The target was a LytTR family transcriptional regulator from Bacteroidales, a family whose LytTR domain typically binds DNA. The sequence modelled may be a single domain of the protein.

Target sequence: MSEILRPEFPLGSVTYRHVRDGIFIRQDDYYRKCLYTDLLWVEASGSYSDIHLRDRSRIVVALRIGVMGRYLPASHFVRIHRSYVVSLFDIDTFVGNMLRIGDKWFPIGRLYRPGVLALLNILNYVCRSPEDGG

The binder was a small helical protein of 91 residues.

Starting design: HPNLTEEEFQNFLENIADEYAPDILDLLEDVDENPSAFSSAMKVLSEETGIDQSEIESAAKSYWEEHNGSRDIEAFKSFMKDFFEEAYENQ

Modelled complex:
């Protein structure tokens, strides 16, 4: 049973919403702040999660990806696959069952696909030619 | 389903269980935090199997509760195969 790594803040102040721009992650003898805007995706690695940041650095956390995802705001991150949670704001391409962030393509798991597509705000229209005279 | 041999039917059940059991267990573990993701996934499974979505959801949640949230994948695959086999027999 993996333990959840949490900051020890006994009286979290919910009145300062705009100061919650990231998460502090323990690194041996210190905590590293990771801004949500710098967090691109989380990849599952068994009982661990690999957090991939914009600067190409990687942080390994001893939490399963589902538990790790609970620390990430649902307005900003989405589980797309059993192995991946990704930043909604950093997805730049969707085609078929694949998403792209930067130069990396991610598979969308079949069971996750409807929930993911509902969040992508895809423009759905039929192009009508004015020359048809219709 | 219709026109499947017994071997083809058992392979179909095995494939559904093998493909989806790990994902369903992950979704069940998080169902209290994200019930809509679970429901959306169960809709996909309902469409693929032809079994009513509410029946699949109820069975999966009952299994999860009865087994104290066990993540034993092979046991869950066996449960899935038994559930769908019984569901098809009752159609």
């Amino acid at each position: 049973m993996s333990e959840i790594l949490r900051p020890e803040f006994p009286l979290g102040s919910v009145t300062y919403r705009h100061v919650r721009d990231g998460i502090f992650i323990r690194q041996d003898d210190y905590y590293r702040k990771c801004l949500y805007t710098d967090l691109l995706w989380v990849e599952a690695s068994g009982s661990y999660s690999d957090i991939h940041l914009r600067d190409r650095s990687r942080i390994v956390v001893a939490l399963r990806i589902g538990v790790m995802g609970r620390y990430l705001p649902a307005s900003h991150f989405v589980r797309i696959h059993r192995s991946y949670v990704v930043s909604l704001f950093d997805i730049d391409t969707f085609v078929g069952n694949m998403l792209r962030i930067g130069d990396k393509w991610f598979p969308i798991g079949r069971l996750y696909r409807p929930g993911v597509l509902a969040l992508l705000n895809i423009l759905n229209y039929v192009c009508r030619s004015p020359e048809d005279g219709g | 389903h219709p026109n499947l041999t017994e071997e083809e039917f058992q392979n179909f059940l095995e494939n559904i269980a093998d493909e989806y059991a790990p994902d369903i267990l992950d979704l069940l573990e998080d169902v209290d935090e994200n019930p809509s993701a679970f429901s959306s996934a169960m809709k996909v499974l309902s469409e693929e199997t032809g079994i009513d979505q509410s029946e699949i959801e109820s069975a999966a949640k009952s299994y999860w509760e009865e087994h104290n949230g066990s993540r034993d994948i092979e046991a869950f695959k066996s449960f899935m195969k038994d559930f769908f086999e019984e569901a098809y027999e009752n159609q």

Every structure and every verdict on binding below was computed; none was measured in an experiment.

In the starting model, helices 2 and 3 of the binder faced a strongly basic patch of the target. The patch combined the helical residues G66, V67, G69 and R70 with R79 on a strand, R64 and R82 in loops, and a second helical stretch from R110 to G115.

Binder helix 2 supplied most of the acidic groups. D23 formed a salt bridge with target R82, D26 with R64, R79 and R82, and D30 with R70. E29 made a hydrogen bond to R70 through its own backbone, and Y20 made one to R110. On helix 3, E48 paired with R110, while A41 and V44 lay against the nonpolar side chain of L111. In the loop between these helices, E33 rested on R70. R71, in a later loop, sat near target R64 although both are positively charged.

Each step below altered the running best, which was replaced only when a variant was predicted to be better.

### Step 1: A41G

The mutation A41G, on binder helix 3, was predicted to impair binding, and the running best was kept. A41 had touched target L111 with its small nonpolar side chain. The variant was not placed reliably against the target, so its own contacts could not be read. Glycine has no side chain to offer L111, which probably contributed.

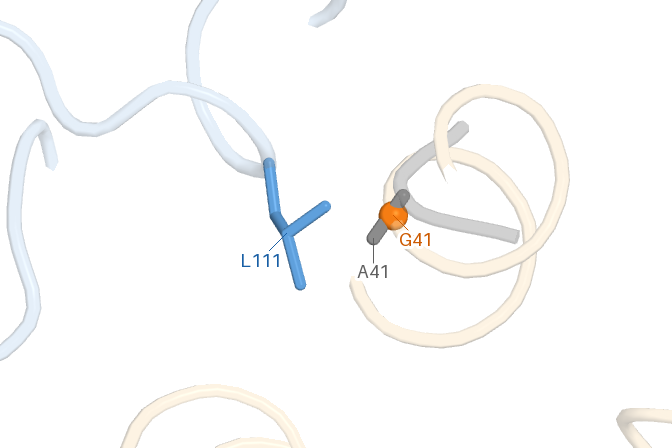
Step 1, A41G: the old side chain is gray, the new one orange, and target residue L111 blue. Only one of the repeated predictions is pictured each time, with dashes for its possible hydrogen bonds; the text follows the consensus of the predictions, so the two can differ.

### Step 2: E33Y and K43E

E33Y, in the loop after helix 2, and K43E, on helix 3, were together predicted to improve binding, and the pair became the running best. Both E33 and its replacement Y33 lay against target R70. An aromatic ring can rest well on an arginine side chain, which may have helped. Residue 43 had no steady contact with the target before or after the change. Since the mutations were made together, their shares of the gain are unknown.

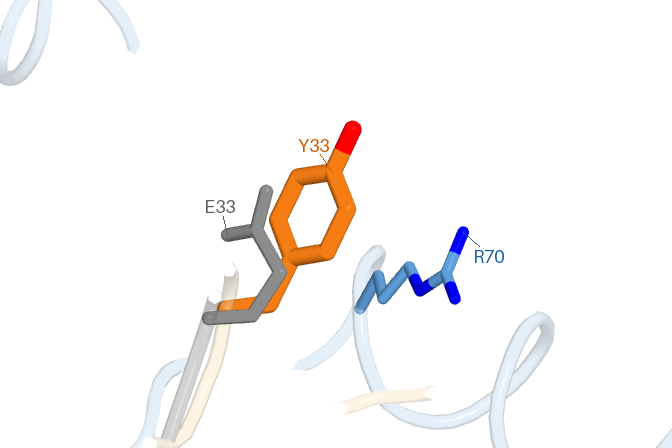
Step 2, E33Y: the old and new side chains are shown beside target residue R70.

### Step 3: A41N and E48R

A41N and E48R, both on helix 3, were together computed to be strongly unfavorable, so neither was carried forward. A41 had been in contact with target L111, and E48 had held a salt bridge with R110. No dependable placement was obtained for the variant. The likeliest problem was charge, since R48 would bring a positive group toward the positive R110, but the effect of A41N was not separated from it.

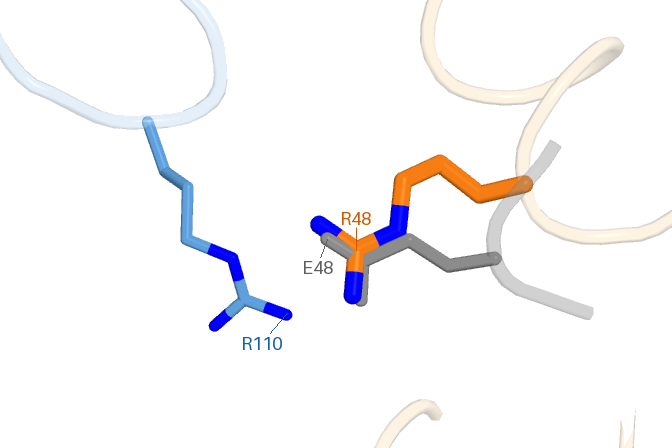
Step 3, E48R: the old and new side chains are shown near target residue R110.

### Step 4: L27G and L45G

With L27G on helix 2 and L45G on helix 3, binding was predicted to be greatly impaired, and the running best stood. L27 had covered target Y112, whereas L45 only grazed L111. The model gave no trustworthy position for the variant. Both mutations removed an entire nonpolar side chain, a plausible cause of the loss, though the pair does not show which removal mattered more.

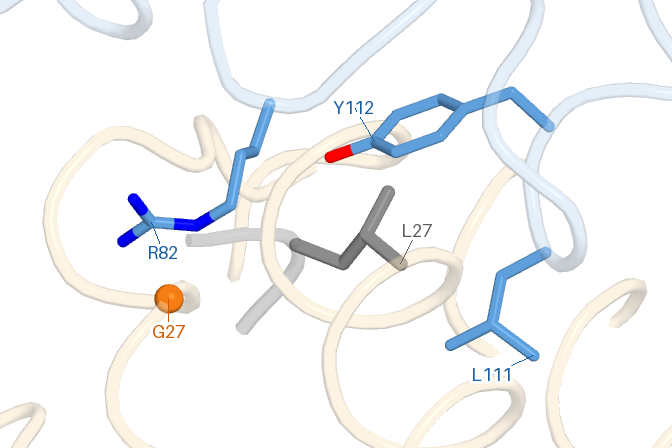
Step 4, L27G: the variant is laid onto the earlier design's pose, with target residues R82, L111 and Y112.

### Step 5: I24E and A41G

The pair I24E, on helix 2, and A41G, on helix 3, was computed to be highly unfavorable and was dropped. I24 had made slight contact with target L111, and A41 had rested on the same leucine. The variant's placement was again uncertain. Putting a charged glutamate near nonpolar L111 probably hurt. A41G had already been predicted to impair binding by itself, on the earlier starting design, so I24E cannot be given all the blame.

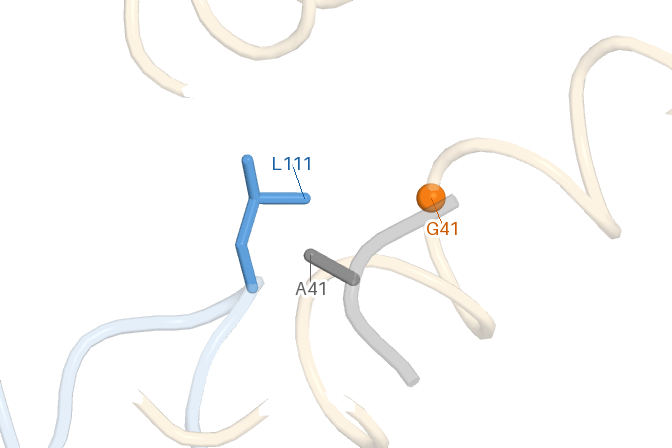
Step 5, A41G: the variant is laid onto the earlier design's pose, with target residue L111.

### Step 6: L27V

L27V, a single mutation on helix 2, was predicted to impair binding severely, leaving the running best unchanged. L27 had lain against target Y112, and the variant could not be placed with confidence. Valine is also nonpolar but smaller, so it may have filled the space beside Y112 less well. As the only mutation in this step, it showed that the model was sensitive to a modest trim at this position.

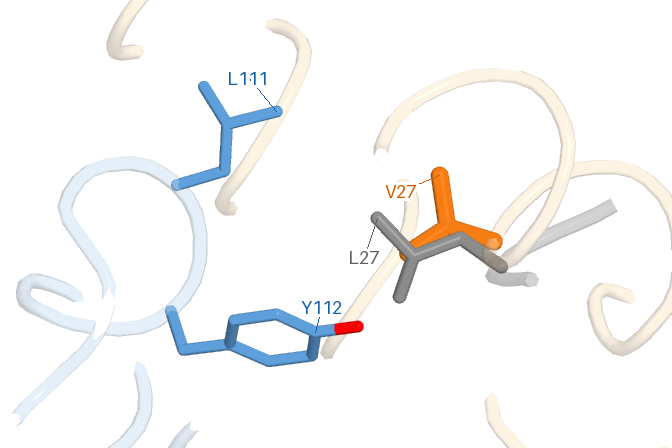
Step 6, L27V: the old and new side chains are shown near target residues L111 and Y112.

### Step 7: D23E and L45V

D23E on helix 2 and L45V on helix 3 were together predicted to leave binding about unchanged, and the running best was retained. D23 had touched target R82 and Y112 and formed a salt bridge with R82. E23 kept both contacts and added L111, but the salt bridge was gone. V45 rested on L111, which L45 had only grazed, while P22 of the binder lost its contact with R82. These mixed gains and losses may have roughly balanced.

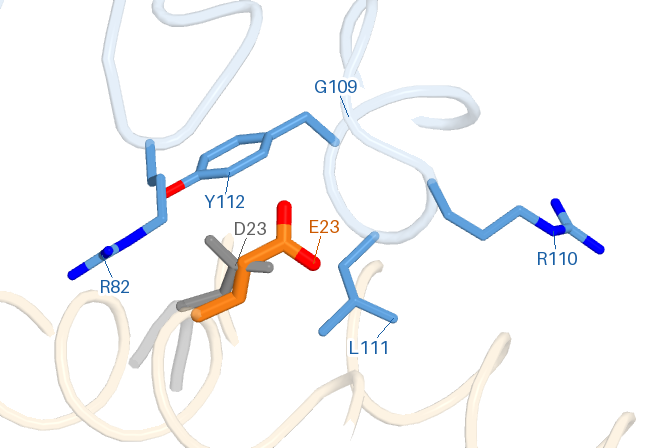
Step 7, D23E: the old and new side chains are shown among target residues R82, G109, R110, L111 and Y112.

### Step 8: Y33D and A41L

Y33D, in the loop, and A41L, on helix 3, were jointly computed to be very unfavorable, and neither was kept. Y33 had lain on target R70, and A41 had met L111. The variant had no reliable pose. D33 would lose the aromatic surface resting on R70, a possible cause, while the larger leucine at 41 may also have disturbed the fit. The pair does not distinguish between them.

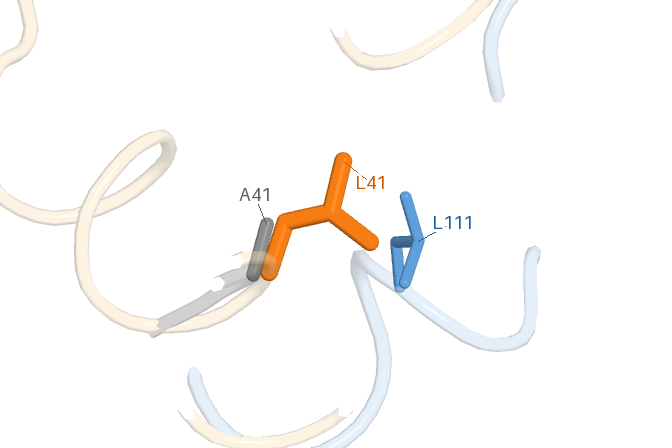
Step 8, A41L: the variant is laid onto the earlier design's pose, with target residue L111.

### Step 9: S36I

S36I, made alone on helix 3, was computed to be favorable and became part of the running best. Neither S36 nor I36 had a steady contact with the target, so the interface contacts do not explain the gain.

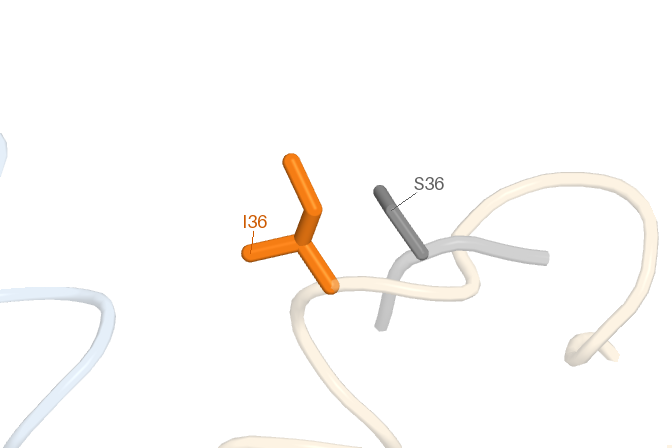
Step 9, S36I: the old and new side chains are shown, with no target residue close enough to be drawn.

### Step 10: D26F and D30E

D26F and D30E, both on helix 2, were together predicted to impair binding badly, and the running best remained in place. D26 had formed a salt bridge with target R79, and D30 had formed one with R70. The variant's pose was not dependable. F26 cannot supply the negative charge that faced R79, a likely handicap. D30E preserved the charge but lengthened the side chain, and its separate effect is unknown.

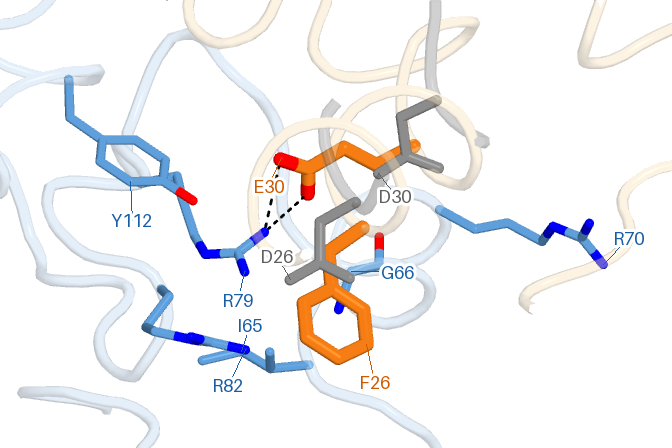
Step 10, D30E and D26F: both mutations are shown near target residues I65, G66, R70, R79, R82 and Y112.

### Step 11: D30A and S40A

D30A on helix 2 and S40A on helix 3 were together computed to be markedly unfavorable, so the design reverted to the running best. D30 had paired with target R70, while S40 had made only light contact with L111, P114 and G115. The new side chains could not be located confidently at the interface. A30 gave up the charge that had paired with R70, but whether that loss drove the result was not isolated.

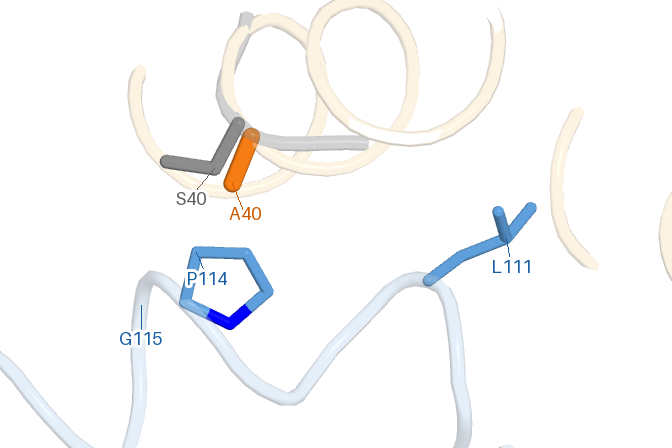
Step 11, S40A: the variant is laid onto the earlier design's pose, with target residues L111, P114 and G115.

### Step 12: E29R and Y33F

E29R, on helix 2, and Y33F, in the following loop, were jointly predicted to impair binding by a wide margin. The running best was unchanged. In it, E29 had formed a salt bridge with target R64, and Y33 had rested on R70. No firm placement emerged for the variant. R29 would set like charge against R64, which probably counted against the pair. F33 kept the aromatic ring but lost the polar hydroxyl, and its part is unresolved.

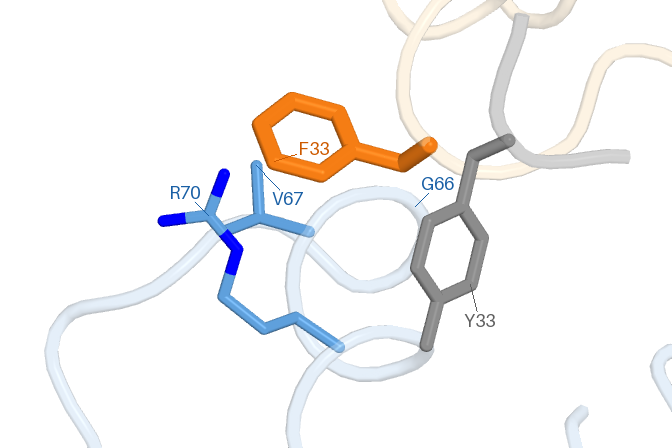
Step 12, Y33F: the old and new side chains are shown near target residues G66, V67 and R70.

### Step 13: R71D

R71D, a lone mutation in a binder loop, was computed to be unfavorable and was not carried forward. R71 had sat close to target R64, a pairing of like charges, whereas D71 made no steady contact. Charge alone would have suggested a benefit, so the contacts do not account for this result.

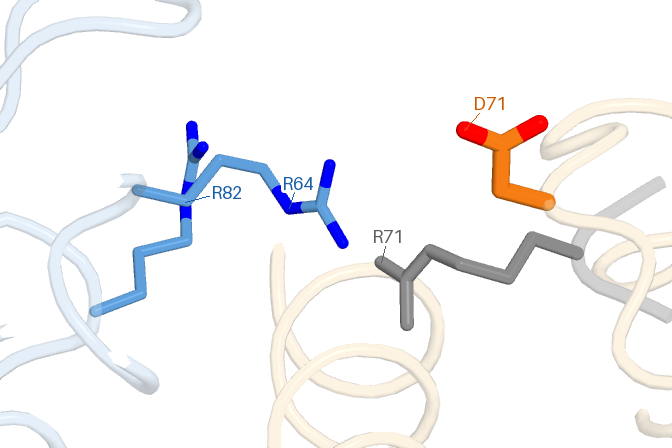
Step 13, R71D: the old and new side chains are shown near target residues R64 and R82.

### Step 14: E29Y and A41Y

E29Y on helix 2 and A41Y on helix 3 were together predicted to impair binding greatly, and both were discarded. E29 had held its salt bridge with target R64, and A41 had touched L111. The variant was not confidently positioned. Y29 lacks the negative charge that met R64, a reasonable suspect, but the much bulkier Y41 could equally have contributed.

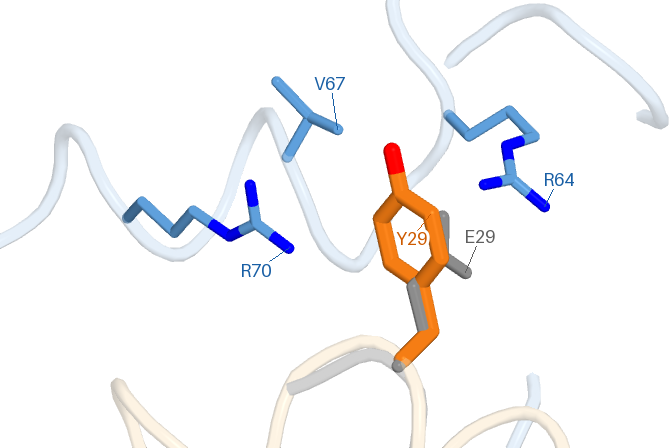
Step 14, E29Y: the variant is laid onto the earlier design's pose, with target residues R64, V67 and R70.

### Step 15: L27Y and D30L

L27Y and D30L, both on helix 2, were together computed to be severely unfavorable, and the running best carried on. L27 had covered target Y112, and D30 had paired with R70. The pose of the variant was unreliable. Tyrosine is larger and more polar than leucine, so it may have suited the place beside Y112 poorly. The contribution of D30L could not be separated.

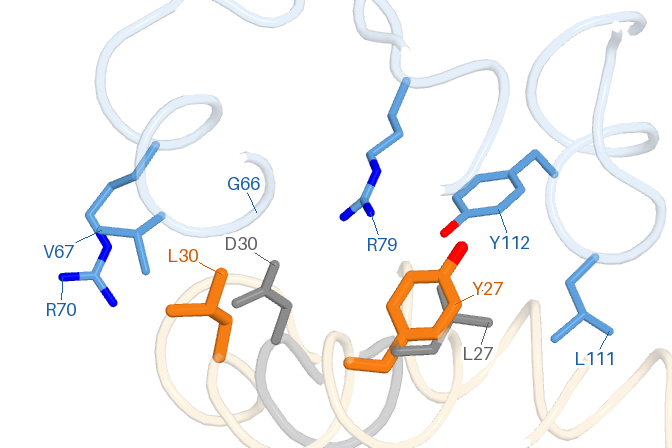
Step 15, D30L and L27Y: both mutations are shown near target residues G66, V67, R70, R79, L111 and Y112.

### Step 16: P22D and D30M

P22D and D30M, both on helix 2, were together predicted to improve binding by a large margin, and they formed the new running best. P22 had only brushed target R82, while D22 lay against it and formed a salt bridge. D23 gave up its own contact and salt bridge with R82. M30 no longer paired with R70 but rested on G66 and R79. Nearby, D32 gained a salt bridge with R70, E29 came against G66, and the Y33 side chain formed a hydrogen bond to the backbone of G66. The new acid facing R82 probably helped, but the credit cannot be divided between the two mutations.

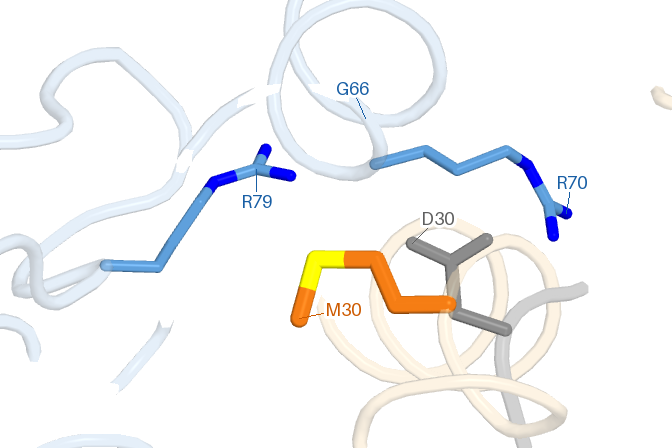
Step 16, D30M: the old and new side chains are shown near target residues G66, R70 and R79.

### Step 17: M30E and V44Y

M30E on helix 2 and V44Y on helix 3 were together predicted to impair binding, and the running best was kept. E30 stayed against target G66 and gained a salt bridge with R79. Y44 still met L111 and P114 but lost the contact V44 had made with R110. E48 also lost its salt bridge with R110, and E29 its contact with G66. These losses may have outweighed the new salt bridge, though neither mutation was tested alone.

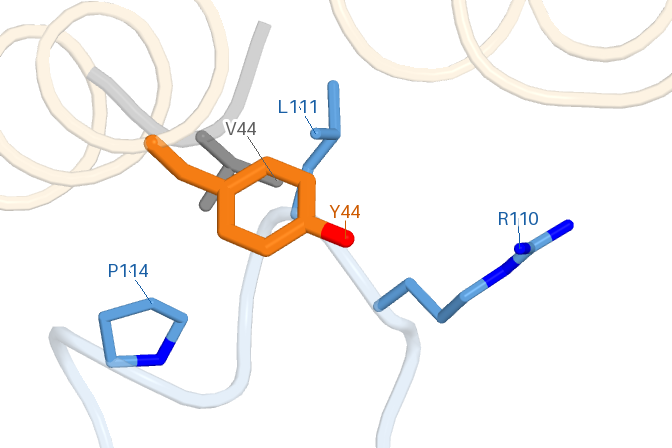
Step 17, V44Y: the old and new side chains are shown near target residues R110, L111 and P114.

### Overall best and what this target wants

The overall best was the design from step 16, which carried P22D, D30M, E33Y, S36I and K43E. It was predicted to bind far better than the starting design.

Final design: HPNLTEEEFQNFLENIADEYADDILDLLEMVDYNPIAFSSAMEVLSEETGIDQSEIESAAKSYWEEHNGSRDIEAFKSFMKDFFEEAYENQ

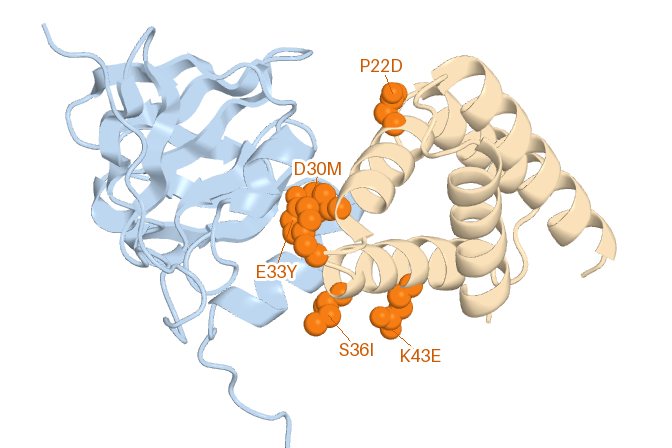
The whole final complex, with the target pale blue, the binder pale orange, and the side chains that differ from the start as orange spheres.

The predictions favored acidic side chains facing the target's arginines: D22 toward R82, D26 toward R79, E29 toward R64, D32 toward R70 and E48 toward R110. Replacing the acid at 26, 29 or 48 went with large predicted losses, but always alongside another mutation.

Nonpolar side chains suited the ground between those charges. L27 beside Y112 had the clearest support, because L27V alone was predicted to be severely harmful. A41 was best left as alanine: glycine alone was unfavorable, and the larger residues failed only in pairs. V44 and L45 also met L111, and valine at 45 appeared tolerable.

At 33, the predictions favored tyrosine, which lay on R70 and bonded to the backbone of G66 and R70. At 30, methionine against G66 and R79 belonged to the best design, although the evidence came entirely from paired mutations. S36I helped and R71D hurt without an explanation in the contacts.

For a new binder to this site, the predictions therefore favor acids opposite the arginines, a close nonpolar fit around L111 and Y112, and an aromatic residue over R70. They advise against placing positive charge near R64 or R110, trimming L27, or putting a charge beside L111, with the charge-related warnings resting on paired mutations.